A tryptophan sits on one helix of the target, a capsular biosynthesis protein, with methionine and leucine side chains nearby and charged residues around them. This helix and the adjoining loop form the site for a 67-residue minibinder. Every structure and binding outcome described here is computed, and none has been measured.

The target sequence: MNKKRIIIDFDGTICGFDFPQCGPPELGVRKALLELSEMGFEIIIHSCRTGTYWKGQENLPNRRDHLWTIMELMLRHDLYYDSIMMDKNMDKPIADFYIDDRGVNYRGNWPDVVNEIRERK

The starting binder sequence: PSEEWYKRKVDEVVQRAKEEGVNYASEDSPDERIKENLVRMWKVLEQILDEQEVADILIKSLYRLAE

Backbone model:
Amino acid sequence: MNKKRIIIDFDGTICGFDFPQCGPPELGVRKALLELSEMGFEIIIHSCRTGTYWKGQENLPNRRDHLWTIMELMLRHDLYYDSIMMDKNMDKPIADFYIDDRGVNYRGNWPDVVNEIRERK
Amino acid sequence: PSEEWYKRKVDEVVQRAKEEGVNYASEDSPDERIKENLVRMWKVLEQILDEQEVADILIKSLYRLAE
């Protein structure tokens, strides 16, 4: 299936950042996820919570607990998604769009990128 | 497995929860939307867990949702 894909972060994007806990769902996220789905996008959650970094961390929630944390928040608040990425090597996934609270939008002007980061640091 | 297979497995989980008296649905999260979400959860969880483990986690999630 050649469905277009959106990769979306969890903490700070779908919900407020309060790691290892979850902040509340971001304002408007339920409607937004439904609208993106209705436009035909496959919505894939890609979070550090399910990356290989946490494998073997005895004093931190393991990947399974973090995966369950994501799924429970999505279930509790009726938030749509198609899948959650369980990365084995932390490669950047291929997608048509990336939604992330830490992103800087590149529009062909590197000085603008530097200025935005300078203002946000 | 087919989409119908997943729906059947989730229906079994939901039926078990209802038989145990779990009241998880609400106006904002009606039964059918919860089942759709559970199907998506099953598809993710089966990548790392066996069928019985997935069913157990989904039941646990329904108990927590009812809290």

The binder faces the site with its second and third helices. Each step mutates the running best, which begins as the starting design, and is compared with it. Mutations are always in the binder and carry forward only when they improve the prediction.

What is the expected binding outcome of Arg33Ala + Ser61Tyr? Arg33 forms a salt bridge with target Asp78, close to the like-charged target Arg30, and Ser61 hydrogen-bonds to target Trp68. Binding is probably much diminished, and no reliable complex emerges. Alanine cannot keep the bridge and tyrosine may crowd Trp68, but either could be responsible.

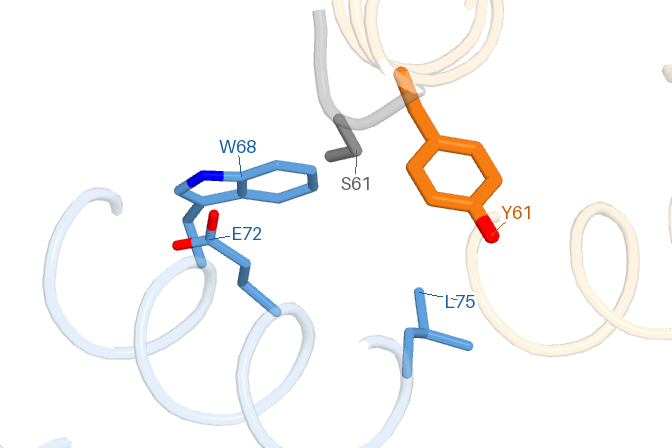
Ser61Tyr is shown near target Trp68, Glu72 and Leu75, with the old side chain gray, the new one orange and target residues blue. Here and below, any dashes link polar atoms that lie close in one sampled model; the text counts only contacts that most of the models share.

Does Leu38Phe + Arg40Met cost us anything in predicted binding? Leu38 grazes target Leu75, while Arg40 lies against target Tyr80 and Tyr81 and hydrogen-bonds to the latter's backbone. Yes, a great deal is lost, and the binder's placement becomes uncertain. Methionine cannot donate that hydrogen bond, though the bulkier phenylalanine may also contribute.

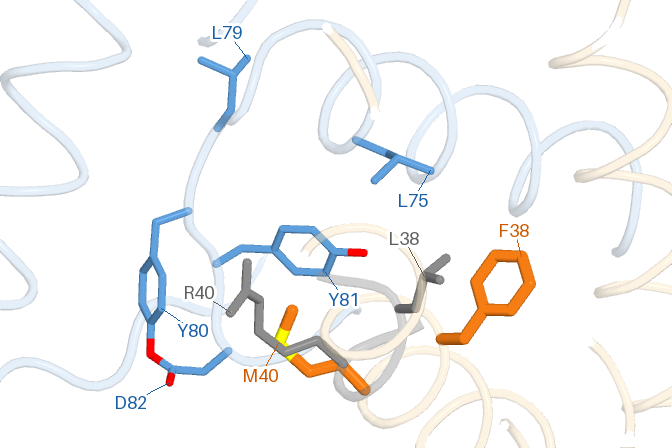
Leu38Phe + Arg40Met is shown with target Leu75, Tyr80, Tyr81 and Asp82.

Val44 nestles among target Leu67, Met71 and Ile84, and Lys60 rests on target Trp68. What would you expect Val44Thr + Lys60Leu to do to binding strength? Probably nothing. Threonine keeps Leu67 and Met71 but lets go of Ile84, and leucine still covers Trp68. Threonine's valine-like shape and leucine's ability to replace lysine's hydrocarbon stem may explain the tolerance.

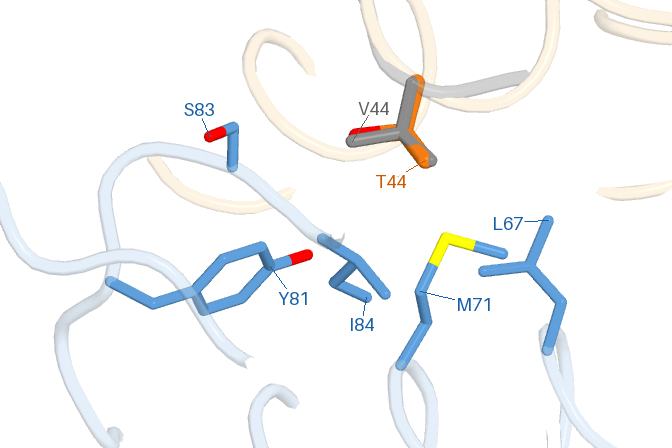
Val44Thr is shown with target Leu67, Met71 and Ile84.

Which direction does predicted affinity move with Ser29Glu + Leu65Tyr? Ser29, in a binder loop, brushes target Arg76 and Asp78, and Leu65 leans on target Leu75 and Arg76. It moves downward, leaving no trustworthy model of the complex. Glutamate might repel Asp78, or tyrosine might fit poorly where leucine sat.

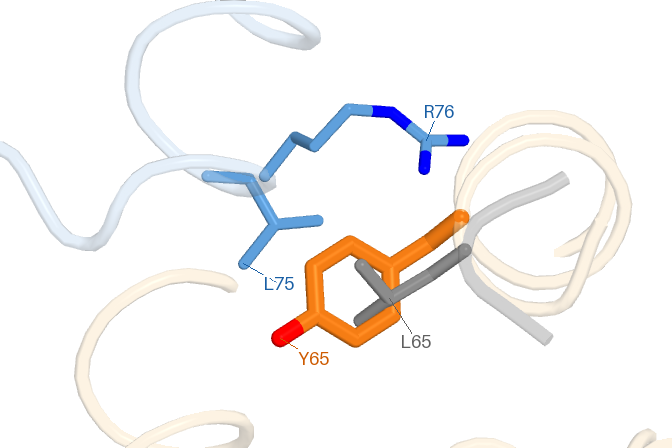
Leu65Tyr is shown beside target Leu75 and Arg76.

What binding outcome is expected from Arg40Leu + Lys60Glu? Arg40 holds the target loop at Tyr80 and Tyr81, and Lys60 lies on target Trp68. Probably sharply diminished binding, with no dependable docking. This is another nonpolar replacement for Arg40, but the charge reversal at 60, on a helix facing target Glu72, is also suspect.

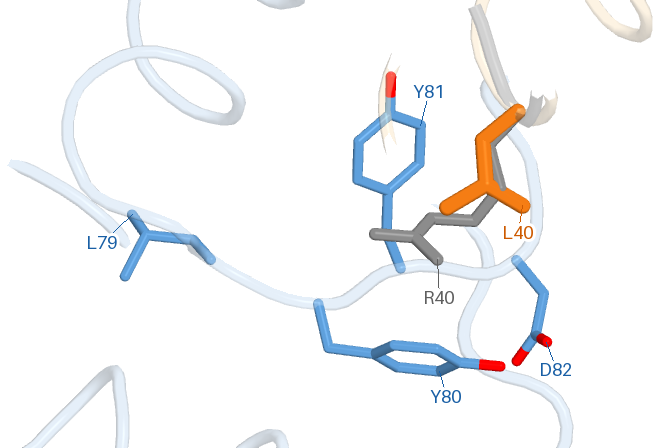
Arg40Leu is shown with target Tyr80, Tyr81 and Asp82.

Leu38 only just reaches target Leu75, and Glu53 has no lasting target contact. Does Leu38Val + Glu53Val cost any predicted binding? Yes, binding is lost, and the model cannot settle on an arrangement. The contacts do not explain this, though valine is a poor helix former and two could unsettle the binder's fold.

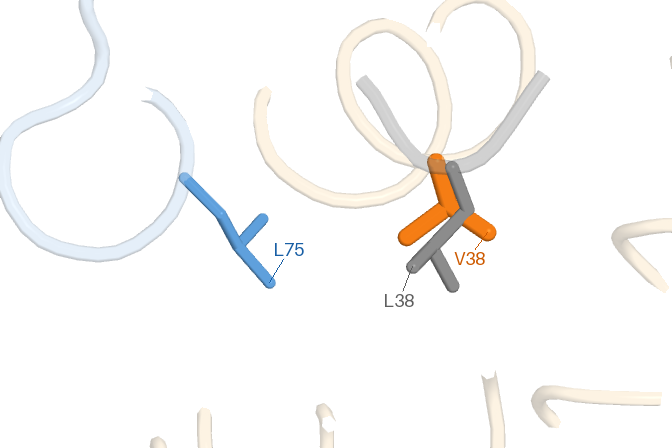
Leu38Val is shown near target Leu75.

Consider Ser29Ile, at the loop serine that skims target Arg76 and Asp78. What would you expect it to do to the strength of binding? Probably strengthen it greatly. Isoleucine settles against Asp78, and the backbone of binder Asp28 gains a hydrogen bond to target Arg30. The larger, branched side chain may steady the loop against this edge of the site. Ser29Ile enters the running best.

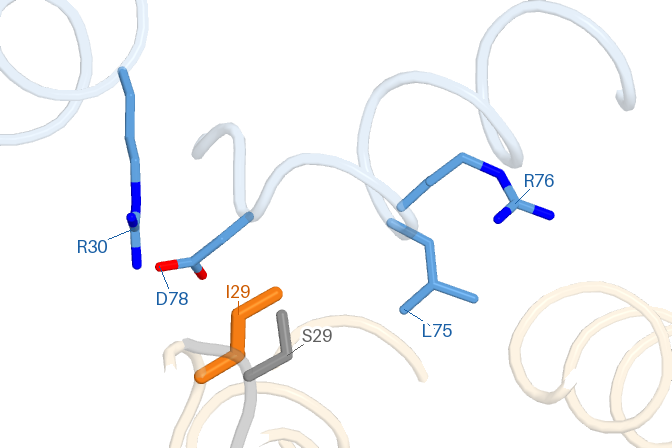
Ser29Ile is shown with target Arg30, Arg76 and Asp78.

Which way does modelled affinity move with Val44Ile + Ile59Leu? Val44 now touches target Leu67 and Met71, while Ile59 makes no consistent target contact. Nowhere; it stays about level. Ile44 additionally reaches target Tyr81, Ser83 and Ile84, and Leu59 remains off the interface. There seems to be room for another carbon at 44, but more contact need not bring a gain.

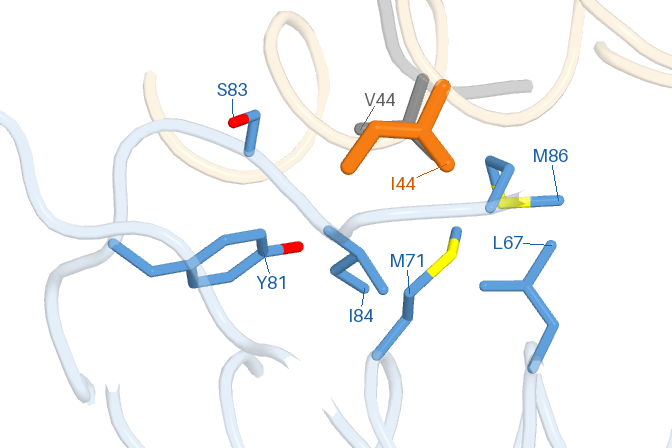
Val44Ile is shown with target Leu67, Met71, Tyr81, Ser83 and Ile84.

Ile29 sits against target Asp78, and Ile57 lightly touches target Trp68. What is the expected binding outcome of Ile29Thr + Ile57Met? Probably greatly diminished binding. Met57 lies against Trp68, but Thr29 scarcely reaches Asp78. Two hydrogen bonds vanish, from binder Asp28 to target Arg30 and from binder Ser61 to Trp68, which Ser61 now simply rests against. A loosened loop is plausible, though the methionine may share the blame.

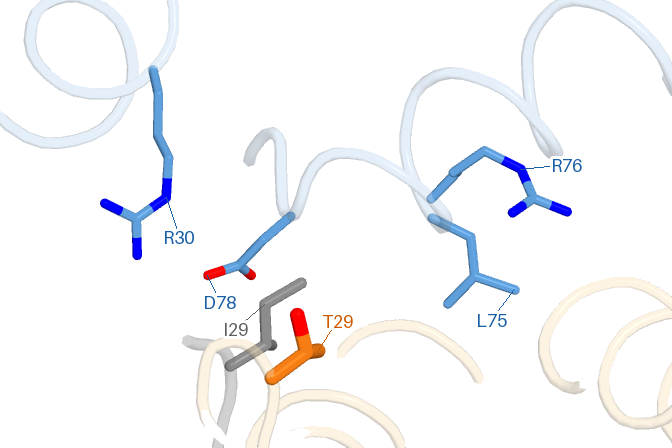
Ile29Thr is shown with target Arg30 and Asp78.

Does Asp31Glu + Leu45Trp cost us any predicted binding? Asp31 has no regular partner on the target, and Leu45 touches target Met71. No, it gains binding, and both mutations join the running best. Trp45 spreads across target Arg64, Leu67, Trp68 and Met71, while Glu31 stays out of contact. Binder Arg40 also reaches target Asp82, although binder Asn37 and Ser61 lose hydrogen bonds and Leu38 leaves target Leu75. The broad ring covering a largely nonpolar patch is the likelier cause, but it is not tested alone.

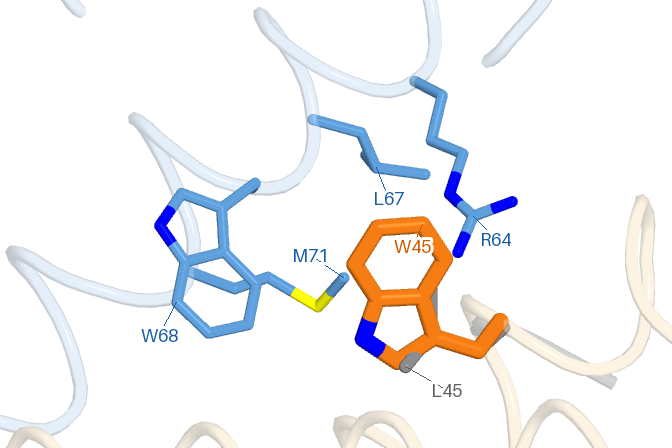
Leu45Trp is shown with target Arg64, Leu67, Trp68 and Met71.

What would you expect of binding strength after Ile29Asn + Lys60Ile, which replaces the side chains resting on target Asp78 and Trp68, respectively? Probably no real change. Asn29 hydrogen-bonds to the backbone of target Leu75 and Arg76, and Ile60 stays on Trp68. Binder Asp28 loses its hydrogen bond to target Arg30, so the new bonds may compensate, offering another way to secure the loop.

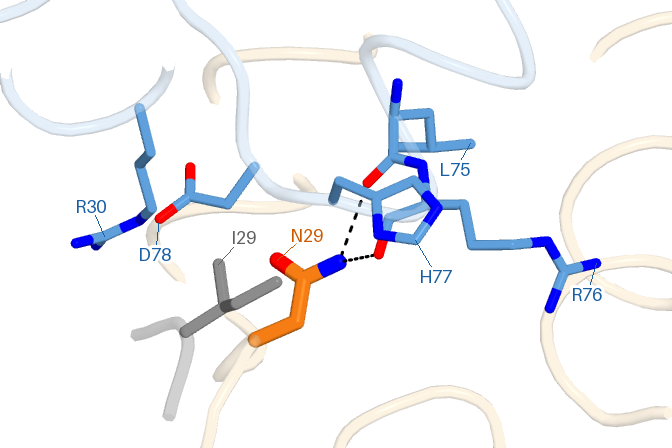
Ile29Asn is shown with target Leu75, Arg76 and Asp78.

Arg33 pairs with target Asp78 while sitting near the positive target Arg30. In which direction does Arg33Leu move the predicted affinity? Steeply downward, with no convincing complex left. This mutation comes alone, so the effect is its own. A greasy side chain may be ill suited to lying between two charged target residues.

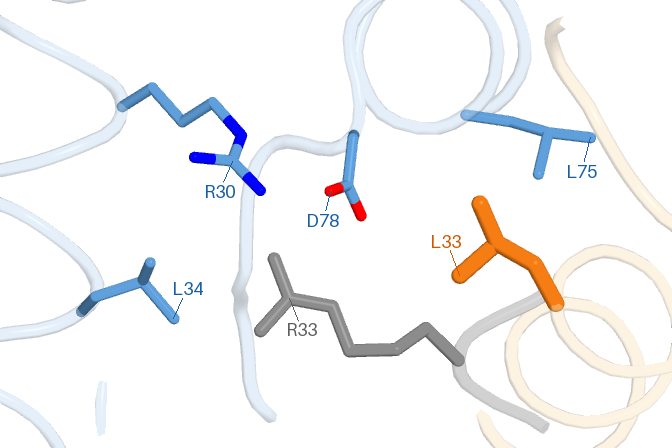
Arg33Leu is shown with target Arg30, Leu34 and Asp78.

What is the expected outcome for binding of Leu65Lys, where the leucine lies against target Leu75? Probably diminished binding. Lysine still touches Leu75 and adds target Arg76, while binder Leu49 meets target Arg64. The likely trouble is that a snug nonpolar contact gives way to a flexible, positive side chain beside a positive arginine.

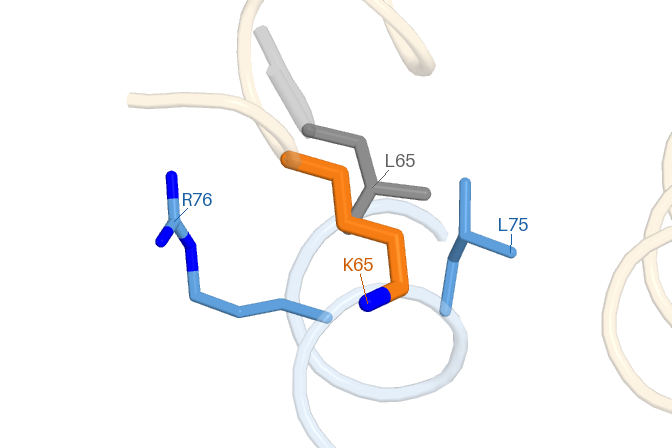
Leu65Lys is shown beside target Leu75 and Arg76.

Does Arg33Ser, at the arginine bridging to target Asp78 near target Arg30, cost anything in modelled binding? No cost; binding holds, although serine hardly touches Asp78. The salt bridge is therefore dispensable in the model, perhaps because repulsion from Arg30 offsets it. Leucine's poor showing here more likely reflects its nonpolar bulk than the missing charge.

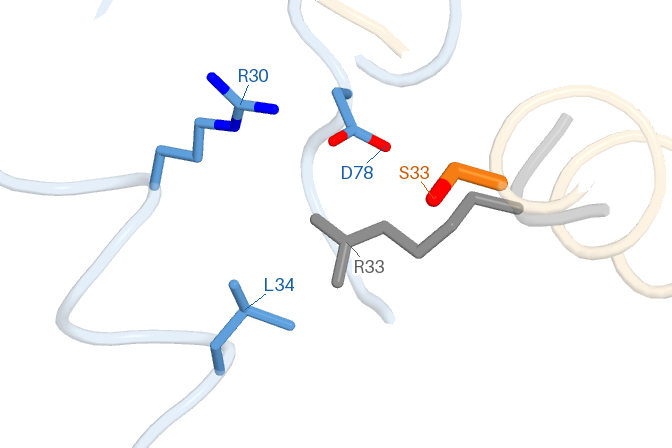
Arg33Ser is shown with target Arg30, Leu34 and Asp78.

Take Arg33Leu + Leu65Met, which replaces the partners of target Asp78 and Leu75, respectively. What would you expect it to do to binding, if anything? Probably weaken it severely, and the binder finds no credible position. Arg33Leu does as much alone, so we learn little about methionine except that it offers no rescue.

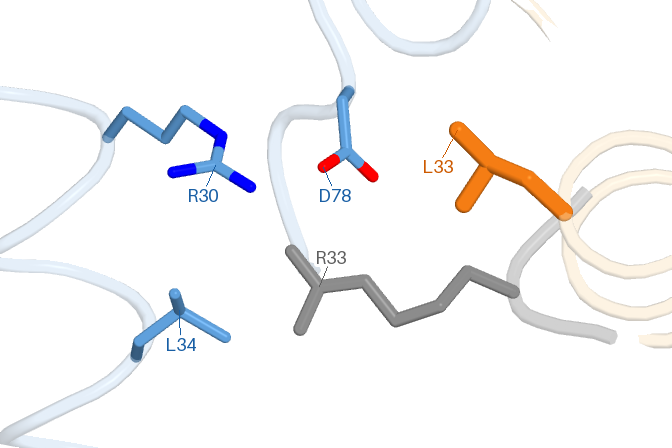
Arg33Leu is shown with target Arg30, Leu34 and Asp78.

Val44 contacts target Leu67, Met71 and Ile84, and Ser61 lies against target Trp68. Where does computed affinity go with Val44Ile + Ser61Thr? Downward. Ile44 again adds target Tyr81 and Ser83, and Thr61 hydrogen-bonds to Trp68. However, binder Ile57 slips off Trp68, and binder Arg64 loses its backbone hydrogen bond to target Arg76. Since Val44Ile was tolerated in an earlier pair, threonine may be nudging the third helix out of place.

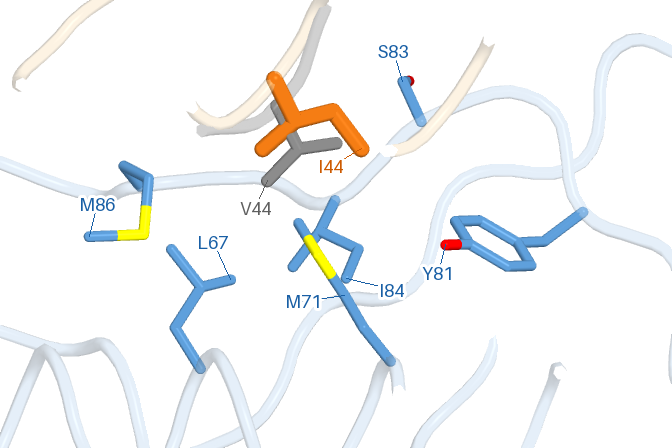
Val44Ile is shown with target Leu67, Met71, Tyr81, Ser83 and Ile84.

What is the expected binding outcome of Arg40Gln? The arginine now touches target Tyr80 and Asp82 and hydrogen-bonds to the backbone of target Tyr81. Probably unchanged binding. Glutamine lies against Tyr81 and Asp82 and bonds to the Asp82 backbone instead. Together with the methionine and leucine results, this suggests that hydrogen bonding to the loop matters more than positive charge.

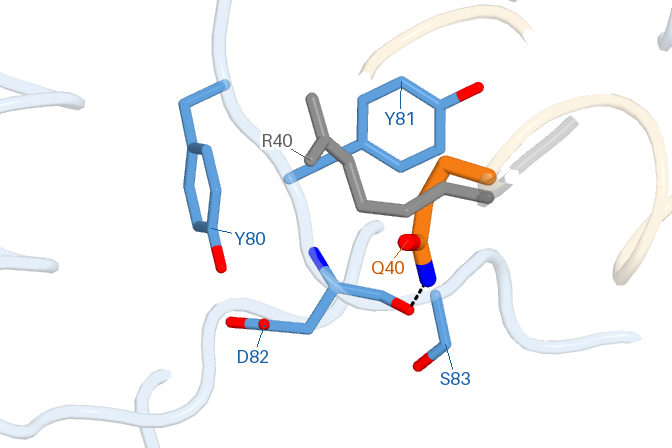
Arg40Gln is shown with target Tyr80, Tyr81 and Asp82.

Neither Val54 nor Ile59, both in the third helix, keeps up contact with the target. Does Val54Ile + Ile59Leu cost us any predicted binding? No, it gains binding, and the pair passes into the running best. Both new side chains stay off the target, while binder Leu49 comes to rest on target Arg64. Their contacts do not explain the gain, which might arise from better packing within the binder.

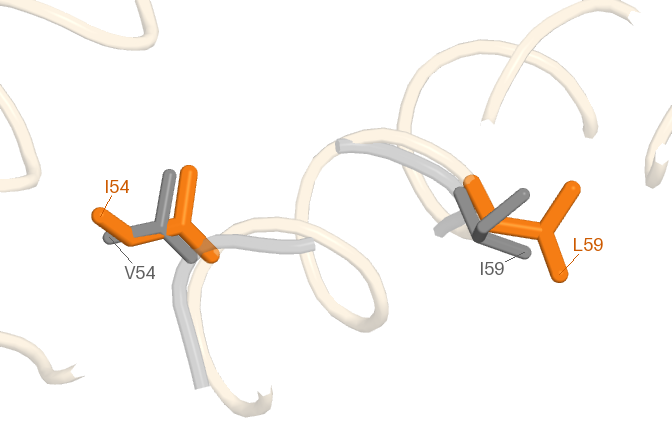
Val54Ile + Ile59Leu is shown, with no target residue near enough to be drawn.

Asn37 leans on target Leu75, and Lys60 on target Trp68. What would you expect Asn37Ser + Lys60Tyr to do to binding strength? Probably weaken it. Tyr60 keeps the Trp68 contact, but Ser37 all but loses Leu75, and a salt bridge between binder Asp28 and target Arg30 disappears. Leaving Leu75 less covered may be the cause, though the tyrosine cannot be ruled out.

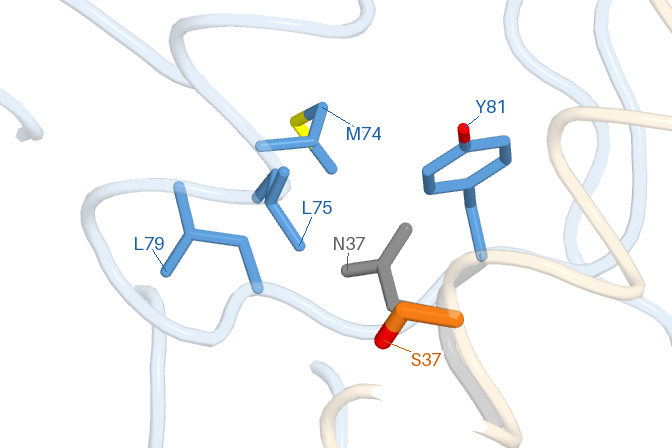
Asn37Ser is shown with target Met74 and Leu75.

The best design overall carries Ser29Ile + Asp31Glu + Leu45Trp + Val54Ile + Ile59Leu. It is predicted to bind far better than the starting design, with a confidently modelled interface.

Its sequence: PSEEWYKRKVDEVVQRAKEEGVNYASEDIPEERIKENLVRMWKVWEQILDEQEIADILLKSLYRLAE

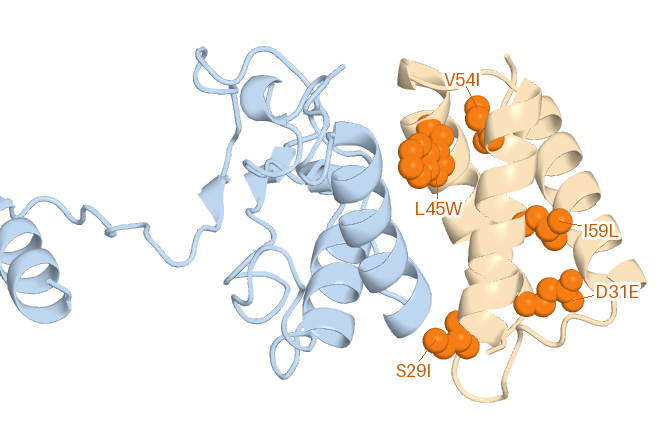
The whole final complex is shown with the target pale blue, the binder pale orange and the side chains that differ from the start as orange spheres.

The predictions favor a binder that covers the target's Leu67, Trp68, Met71 and Leu75 with nonpolar side chains. On the binder, that means a broad tryptophan at 45, methionine at 41, leucine at 65 and a compact residue such as valine at 44, with Asn37 helping to cover Leu75. Beside target Trp68, binder position 60 accepts lysine, leucine or isoleucine, while 61 fares best as a small serine.

At the edges, the predictions favor a hydrogen-bond donor, arginine or glutamine, at binder position 40, and a polar residue, arginine or serine, at 33. The binder loop does well when secured by isoleucine at 29, or possibly asparagine. Away from the interface, Ile54 and Leu59 are favored as a pair.

The clearest things to avoid are leucine at 33 and lysine at 65, each predicted to weaken binding on its own. Nonpolar residues at 40, larger ones at 61, glutamate or threonine at 29 and replacements for Leu38 also look unfavorable, though that evidence comes only from paired mutations.